The starting design is a nanobody set against a largely helical surface of alpha-ribazole phosphatase from Bacteroidota. Every structure and every effect on binding described here comes from computation, not experiment.

Target sequence: MEIYLVRHTETVCEKGICYGQADVQIKPNYLSIFESIKNQIPKGAIVYSSSLKRCTILANYISSENYKTDSRLMEMNFGDWELKKWNDISLETMNPWMQDFVNVSVPNGESFIQLHKRVVSFLNDLKQSNSSNPVVIITHAGVIRSVLCQIYNLPLQDAFQYKVDFGEVKKIKL

Starting nanobody: DVQLQESGGGLVQAGGSLRLSCAASGSLERFFRTGWWRQAPGKEREFVARIFFEDMIQLADSVKGRFTISIDSAENTLALQMNRLKPEDTAVYYCFAKSSGDYWGQGTQVTVSS

A model of the two together, with the target as the first chain:
Amino acid sequence: MEIYLVRHTETVCEKGICYGQADVQIKPNYLSIFESIKNQIPKGAIVYSSSLKRCTILANYISSENYKTDSRLMEMNFGDWELKKWNDISLETMNPWMQDFVNVSVPNGESFIQLHKRVVSFLNDLKQSNSSNPVVIITHAGVIRSVLCQIYNLPLQDAFQYKVDFGEVKKIKL
Amino acid sequence: DVQLQESGGGLVQAGGSLRLSCAASGSLERFFRTGWWRQAPGKEREFVARIFFEDMIQLADSVKGRFTISIDSAENTLALQMNRLKPEDTAVYYCFAKSSGDYWGQGTQVTVSS
Repeated sequence: MEIYLVRHTETVCEKGICYGQADVQIKPNYLSIFESIKNQIPKGAIVYSSSLKRCTILANYISSENYKTDSRLMEMNFGDWELKKWNDISLETMNPWMQDFVNVSVPNGESFIQLHKRVVSFLNDLKQSNSSNPVVIITHAGVIRSVLCQIYNLPLQDAFQYKVDFGEVKKIKL
Repeated sequence: DVQLQESGGGLVQAGGSLRLSCAASGSLERFFRTGWWRQAPGKEREFVARIFFEDMIQLADSVKGRFTISIDSAENTLALQMNRLKPEDTAVYYCFAKSSGDYWGQGTQVTVSS
């Protein structure tokens, strides 16, 4: 199964703001970027998207409203840290997570392994569908890294080996 | 099996500036976090500054407004710009990178005279 992983385009959030499942908007003047992304995906692809608006706006453009949302494709839930400046979160609160972001949950949020579990659940359902058509998944950096770790058998602690730029399209095989 | 090597340490007067650099044998962008820690004589190693998620920055309260941390992707170096240095900043400064393993440099001495 041929899969195209797409990260949403740049958001309106200032650099240094924590956001995961907070439903933030993308920067204006995105149409040329969307067209460039659309040109990198095959015709007739089945489009899945994170349910967050920064992803569905791109999915709608690419698929002419013919896409499916799945909440398992949402970014990590940063819980109590959502929309705070990273530099304003206390070191005492942050340090346990900084020691082990894979296994330690953000307060009232997720750990990376919890994100990975829901992403793998989505991939298993997708694999069982046995689609002959290419699949496009419009999602977030954390989800893309989780998928790549699964496909390439990389430990989750090493997920940042994969650079994932805004608007980037990655082709993989499931 | 990443090697980290610090440079740019030395002796400087209070109020002065230094720029530390950390060269890495592997791509710094592959790490969940990179940063600088320091250890003064007779004290435990303490956090100074870090970069995580590629470009998110956190600084210790004692250095906010005075220190700046950055990665130069082209040179594959982690930099610490230290301004308005105080005698309390005197320490050995260590570069650090974390993925599945922890990687430390050997350290560079910074001495701030009054």

Residues are numbered sequentially along each chain, not by an antibody scheme. The binder's Phe32 in CDR1 and Phe52 and Phe53 in CDR2 cover a hydrophobic patch that includes the target's Trp86, Trp97, Met98 and Phe160. Around it, binder Glu29, Glu54 and Asp55 form salt bridges with target Lys163, Arg145 and Lys15, respectively, while CDR3 hydrogen-bonds to target Asp158. Each round alters the current lead, the best design so far.

In the first round, p.Arg30Ser with p.Met56Ile is predicted to weaken binding. In CDR1, Ser30 only grazes target Gln161, where arginine packed. In CDR2, the branched Ile56 keeps target Trp86 but loses Gly16. Binder Phe32 also loses much of its packing, though Phe52 and Phe53 gain some. Neither change can be blamed alone, and both are dropped.

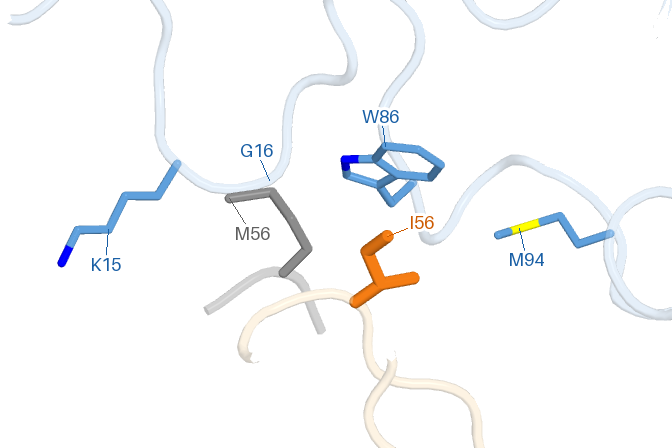
Close-up of p.Met56Ile, with the old side chain gray, the new one orange, and target Lys15, Gly16, Trp86 and Met94 blue. Dashes in these pictures mark polar contacts in a single prediction; the text goes by what most predictions agree on, which may be fewer bonds.

For p.Asp55Glu in CDR2, predicted binding moves downward. Aspartate forms a salt bridge with target Lys15, whereas the glutamate variant cannot be placed confidently on the target. The charge is the same, so side-chain length may matter here. Asp55 stays.

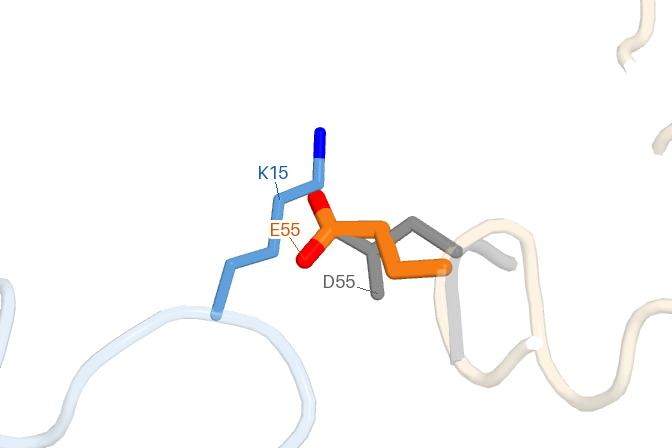
Close-up of p.Asp55Glu with target Lys15.

The predicted affinity of p.Phe53Leu comes out ahead of the current lead. Leucine gives up target Phe78 but keeps Trp86, Trp97 and Phe160. Meanwhile, binder Phe52 gains packing against target Trp97, and binder Gln58 against target Met94. A smaller hydrophobic side chain may let its neighbours settle closer. This becomes the current lead.

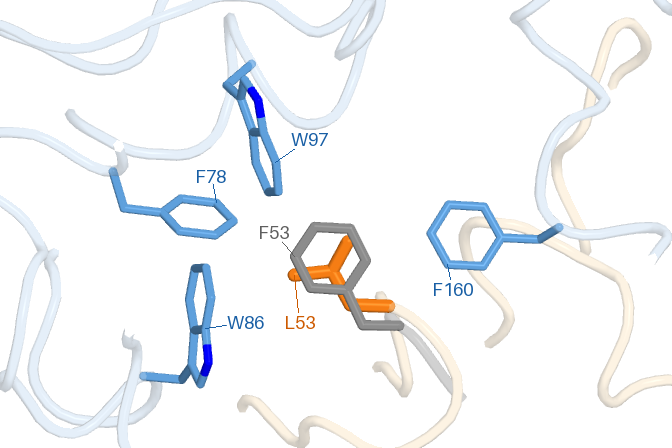
Close-up of p.Phe53Leu with target Phe78, Trp86, Trp97 and Phe160.

My reading of the model is that p.Ser99Asn in CDR3 greatly weakens binding. Serine merely brushes target Gln157 and Asp158. Asparagine packs against Asp158, but the pose shifts: binder Phe32 and Arg33 both leave target Met98, which binder Met56 now reaches. The larger side chain probably has too little room, and it is not kept.

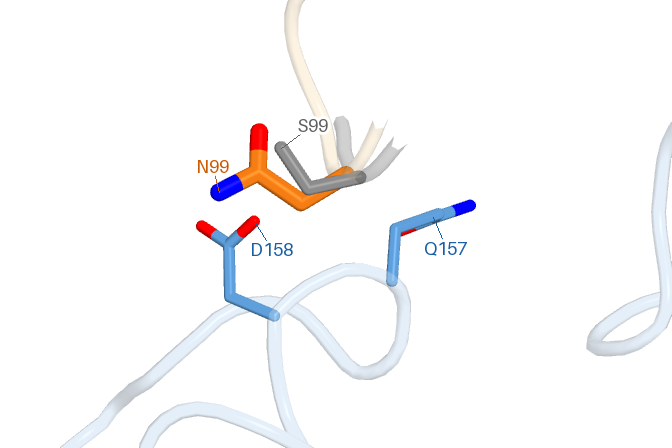
Close-up of p.Ser99Asn with target Gln157 and Asp158.

In CDR2, p.Arg50Lys is predicted to weaken binding to the target greatly. Arginine hydrogen-bonds to target Asn95 and lies against Met98; with lysine, no reliable pose emerges. Positive charge alone seems insufficient, perhaps because lysine lacks arginine's reach and flat, hydrogen-bonding guanidinium group. The lead is unchanged.

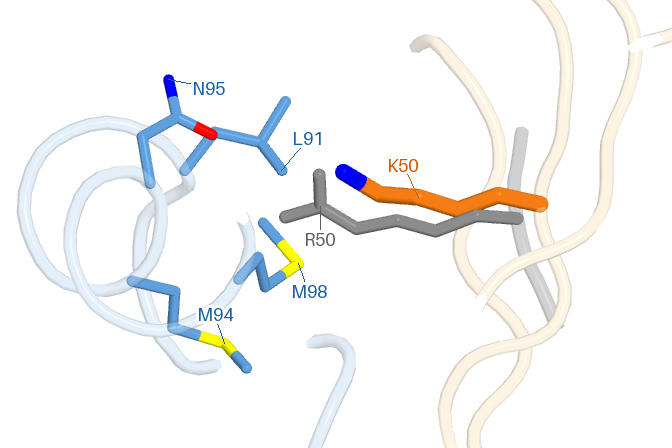
Close-up of p.Arg50Lys with target Leu91, Met94, Asn95 and Met98.

I'd call p.Arg50Pro a predicted loser for binding. Proline packs against target Leu91 and Met98 but cannot donate a hydrogen bond to Asn95. Binder Arg33 takes over that bond, which may soften the loss, yet binder Phe32 slips off target Trp97 and Met98, and binder Phe52 off target Trp86. Arg50 stays.

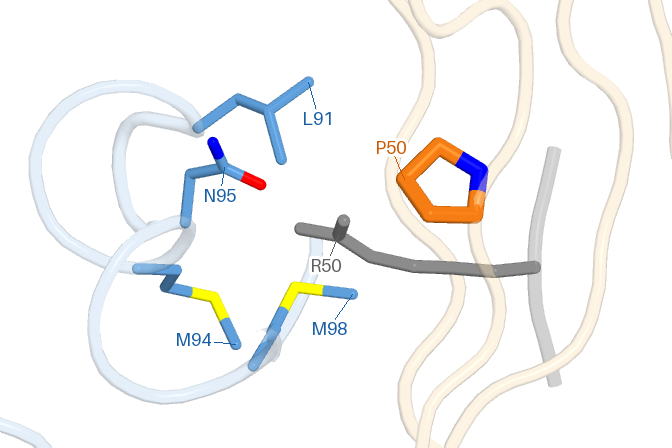
Close-up of p.Arg50Pro with target Leu91, Met94, Asn95 and Met98.

Together, p.Arg30Ile and p.Ser100Gly weaken predicted binding. Arg30 packs against target Gln161 and Lys163, and Ser100 in CDR3 hydrogen-bonds to target Asp158 through both backbone and side chain. Neither replacement holds a stable contact, and binder Phe32 and Phe52 lose packing too. Either change could be responsible, and both are discarded.

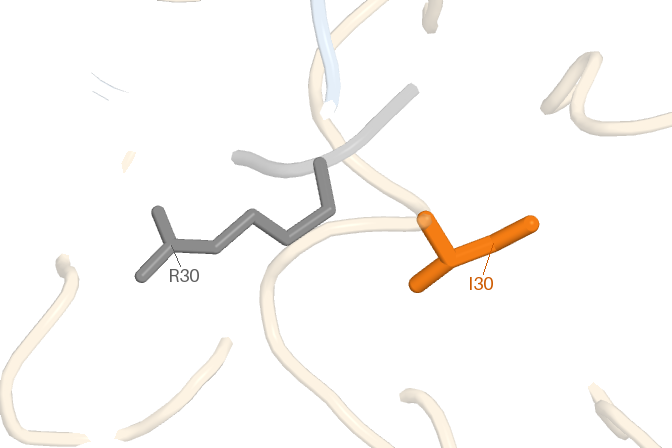
Close-up of p.Arg30Ile, with the old binder laid onto the new pose and no target residue near enough to draw.

With p.Arg30Ser and p.Ile57Thr, the predicted direction is upward. Ser30 keeps contact with target Gln161 while giving up Lys163. In CDR2, Ile57 skims target Trp86 and Asn87, and Thr57 skims only Asn87. Removing a positive charge near a lysine could help, as could making a peripheral residue more polar. However, the credit cannot be divided, and Ser30 was also in the unsuccessful first pair. Both changes enter the current lead.

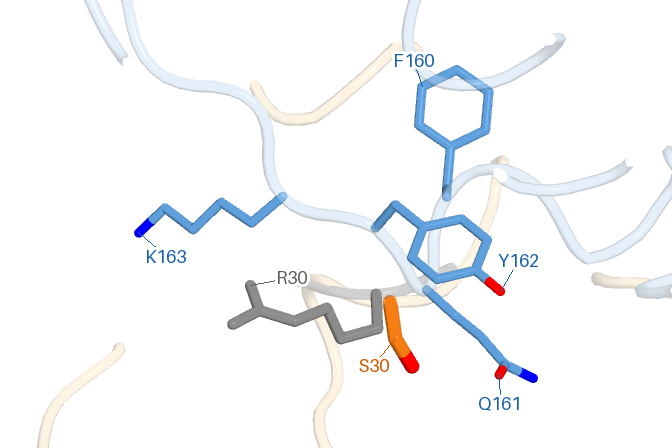
Close-up of p.Arg30Ser with target Phe160, Gln161, Tyr162 and Lys163.

The computed affinity of p.Leu59Gly comes out about even with the current lead. In that lead, this CDR2 leucine has only a glancing contact with target Asn87. Glycine bonds to Asn87 through its backbone, so the side chain looks dispensable. With no clear gain, Leu59 stays.

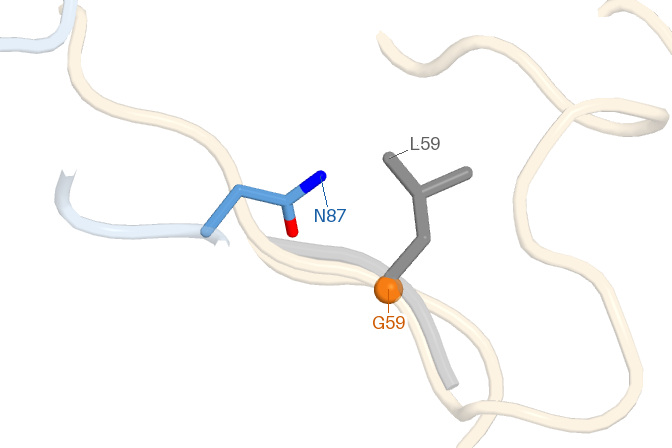
Close-up of p.Leu59Gly with target Asn87.

From the model, my guess is that p.Leu59Glu leaves binding essentially unchanged. Glutamate hydrogen-bonds to target Asn87 through both backbone and side chain. At an exposed edge, such bonds may simply replace bonds to water. The change is not adopted.

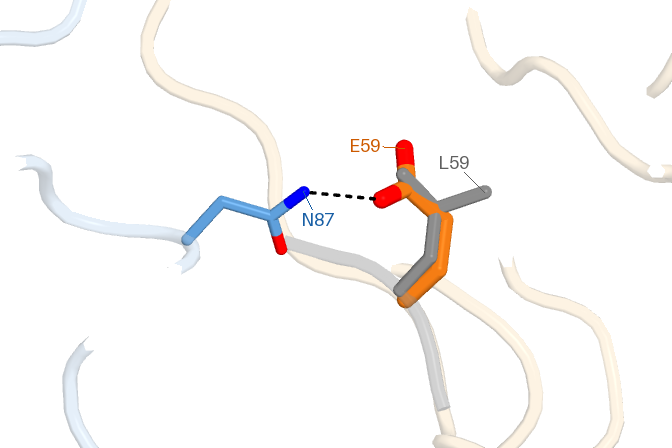
Close-up of p.Leu59Glu with target Asn87.

In CDR1, p.Arg33Phe strengthens predicted binding to the target. Both side chains pack against target Met98, but an uncharged aromatic ring plausibly suits methionine better. The contacts alone do not explain the gain, since some are lost elsewhere, including binder Leu53 against target Trp97. Phe33 joins the current lead.

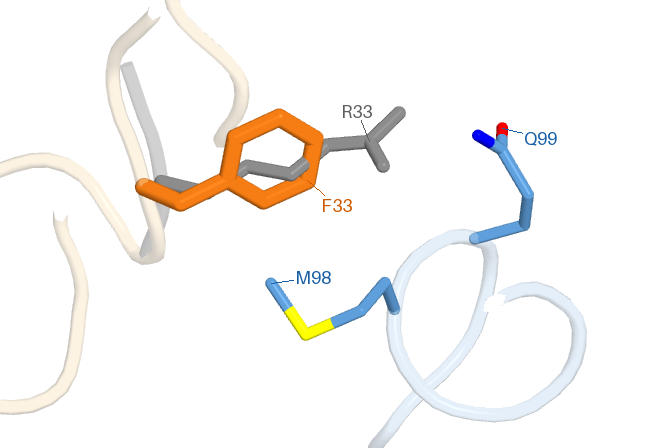
Close-up of p.Arg33Phe with target Met98 and Gln99.

I'd call p.Phe31Met with p.Ser99Gly roughly neutral for predicted binding. Before and after, binder position 31 in CDR1 just brushes target Phe160, and position 99 just brushes target Gln157 and Asp158. Binder Lys64 gains contact with target Asn87, while binder Glu29 loses its salt bridge and Ser30 a backbone hydrogen bond. Neither change is kept.

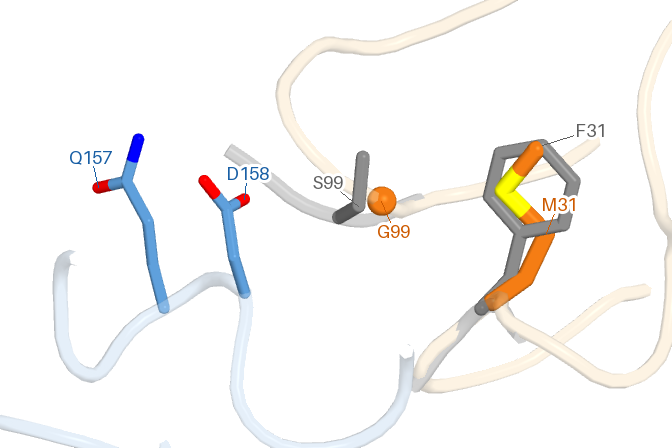
Close-up of p.Ser99Gly, made with p.Phe31Met, showing target Gln157 and Asp158.

On its own, p.Ser99Ala has no appreciable effect on predicted binding. Alanine sits as lightly on target Gln157 and Asp158 as serine does. Alongside the glycine and asparagine results, this suggests that small size matters more than the hydroxyl. Ser99 remains.

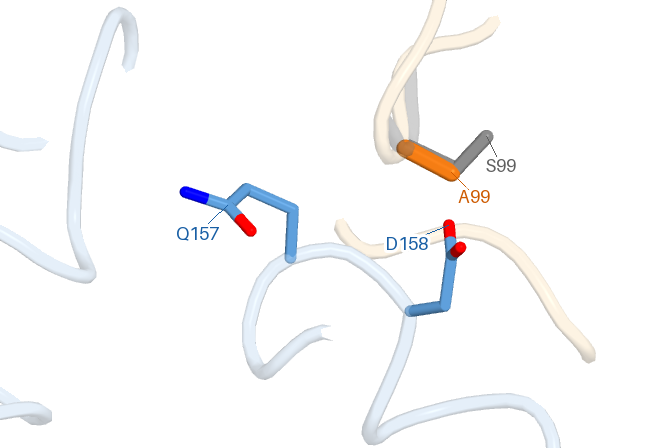
Close-up of p.Ser99Ala with target Gln157 and Asp158.

For p.Phe33Tyr, predicted binding moves in no clear direction. Tyrosine packs against target Met98 as phenylalanine does, so the ring appears to be what counts. Phe33 stays.

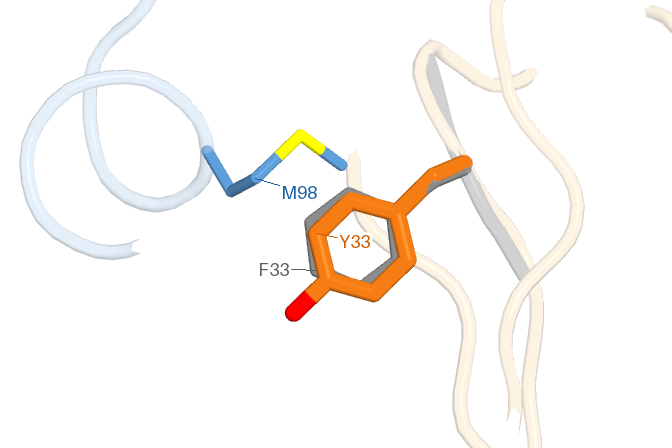
Close-up of p.Phe33Tyr with target Met98.

The modelled affinity of p.Glu29Arg comes out about level with the current lead. This CDR1 charge reversal removes the salt bridge to target Lys163 and leaves only a faint contact with Phe160. The bridge therefore seems to contribute little, perhaps because water screens it. The change is not carried forward.

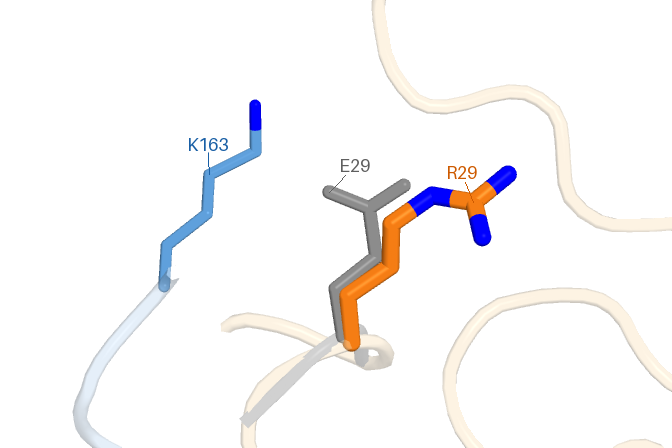
Close-up of p.Glu29Arg with target Lys163.

The best design overall carries p.Arg30Ser, p.Arg33Phe, p.Phe53Leu and p.Ile57Thr. It is predicted to bind far better than the start, with a confidently modelled interface.

Final nanobody: DVQLQESGGGLVQAGGSLRLSCAASGSLESFFFTGWWRQAPGKEREFVARIFLEDMTQLADSVKGRFTISIDSAENTLALQMNRLKPEDTAVYYCFAKSSGDYWGQGTQVTVSS

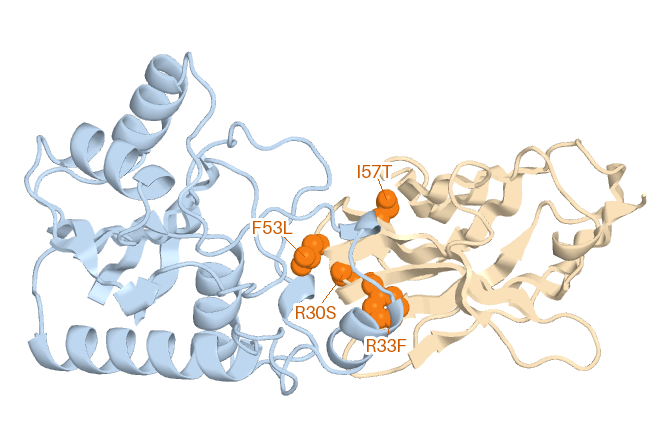
The whole final complex, with the target pale blue, the binder pale orange, and side chains that differ from the start as orange spheres.

The predictions favor hydrophobic cover for the target's Trp86, Trp97, Met98 and Phe160: an aromatic ring at binder position 33, leucine over phenylalanine at 53, and undisturbed packing by Phe32 and Phe52. Those two are never varied, but Phe32 loses target Trp97 in every weaker variant that has a reliable pose.

Around that core, the predictions favor binder Arg50 for target Asn95, binder Asp55 for target Lys15, and a small residue at binder position 99. Ser30 with Thr57 is supported only as a pair, and keeping Met56 and Ser100 is prudent, though neither is tested alone. Binder positions 29 and 59 look tolerant. The things to avoid are extra bulk at 99, proline at 50, and the assumption that a same-charge swap at 50 or 55 is harmless.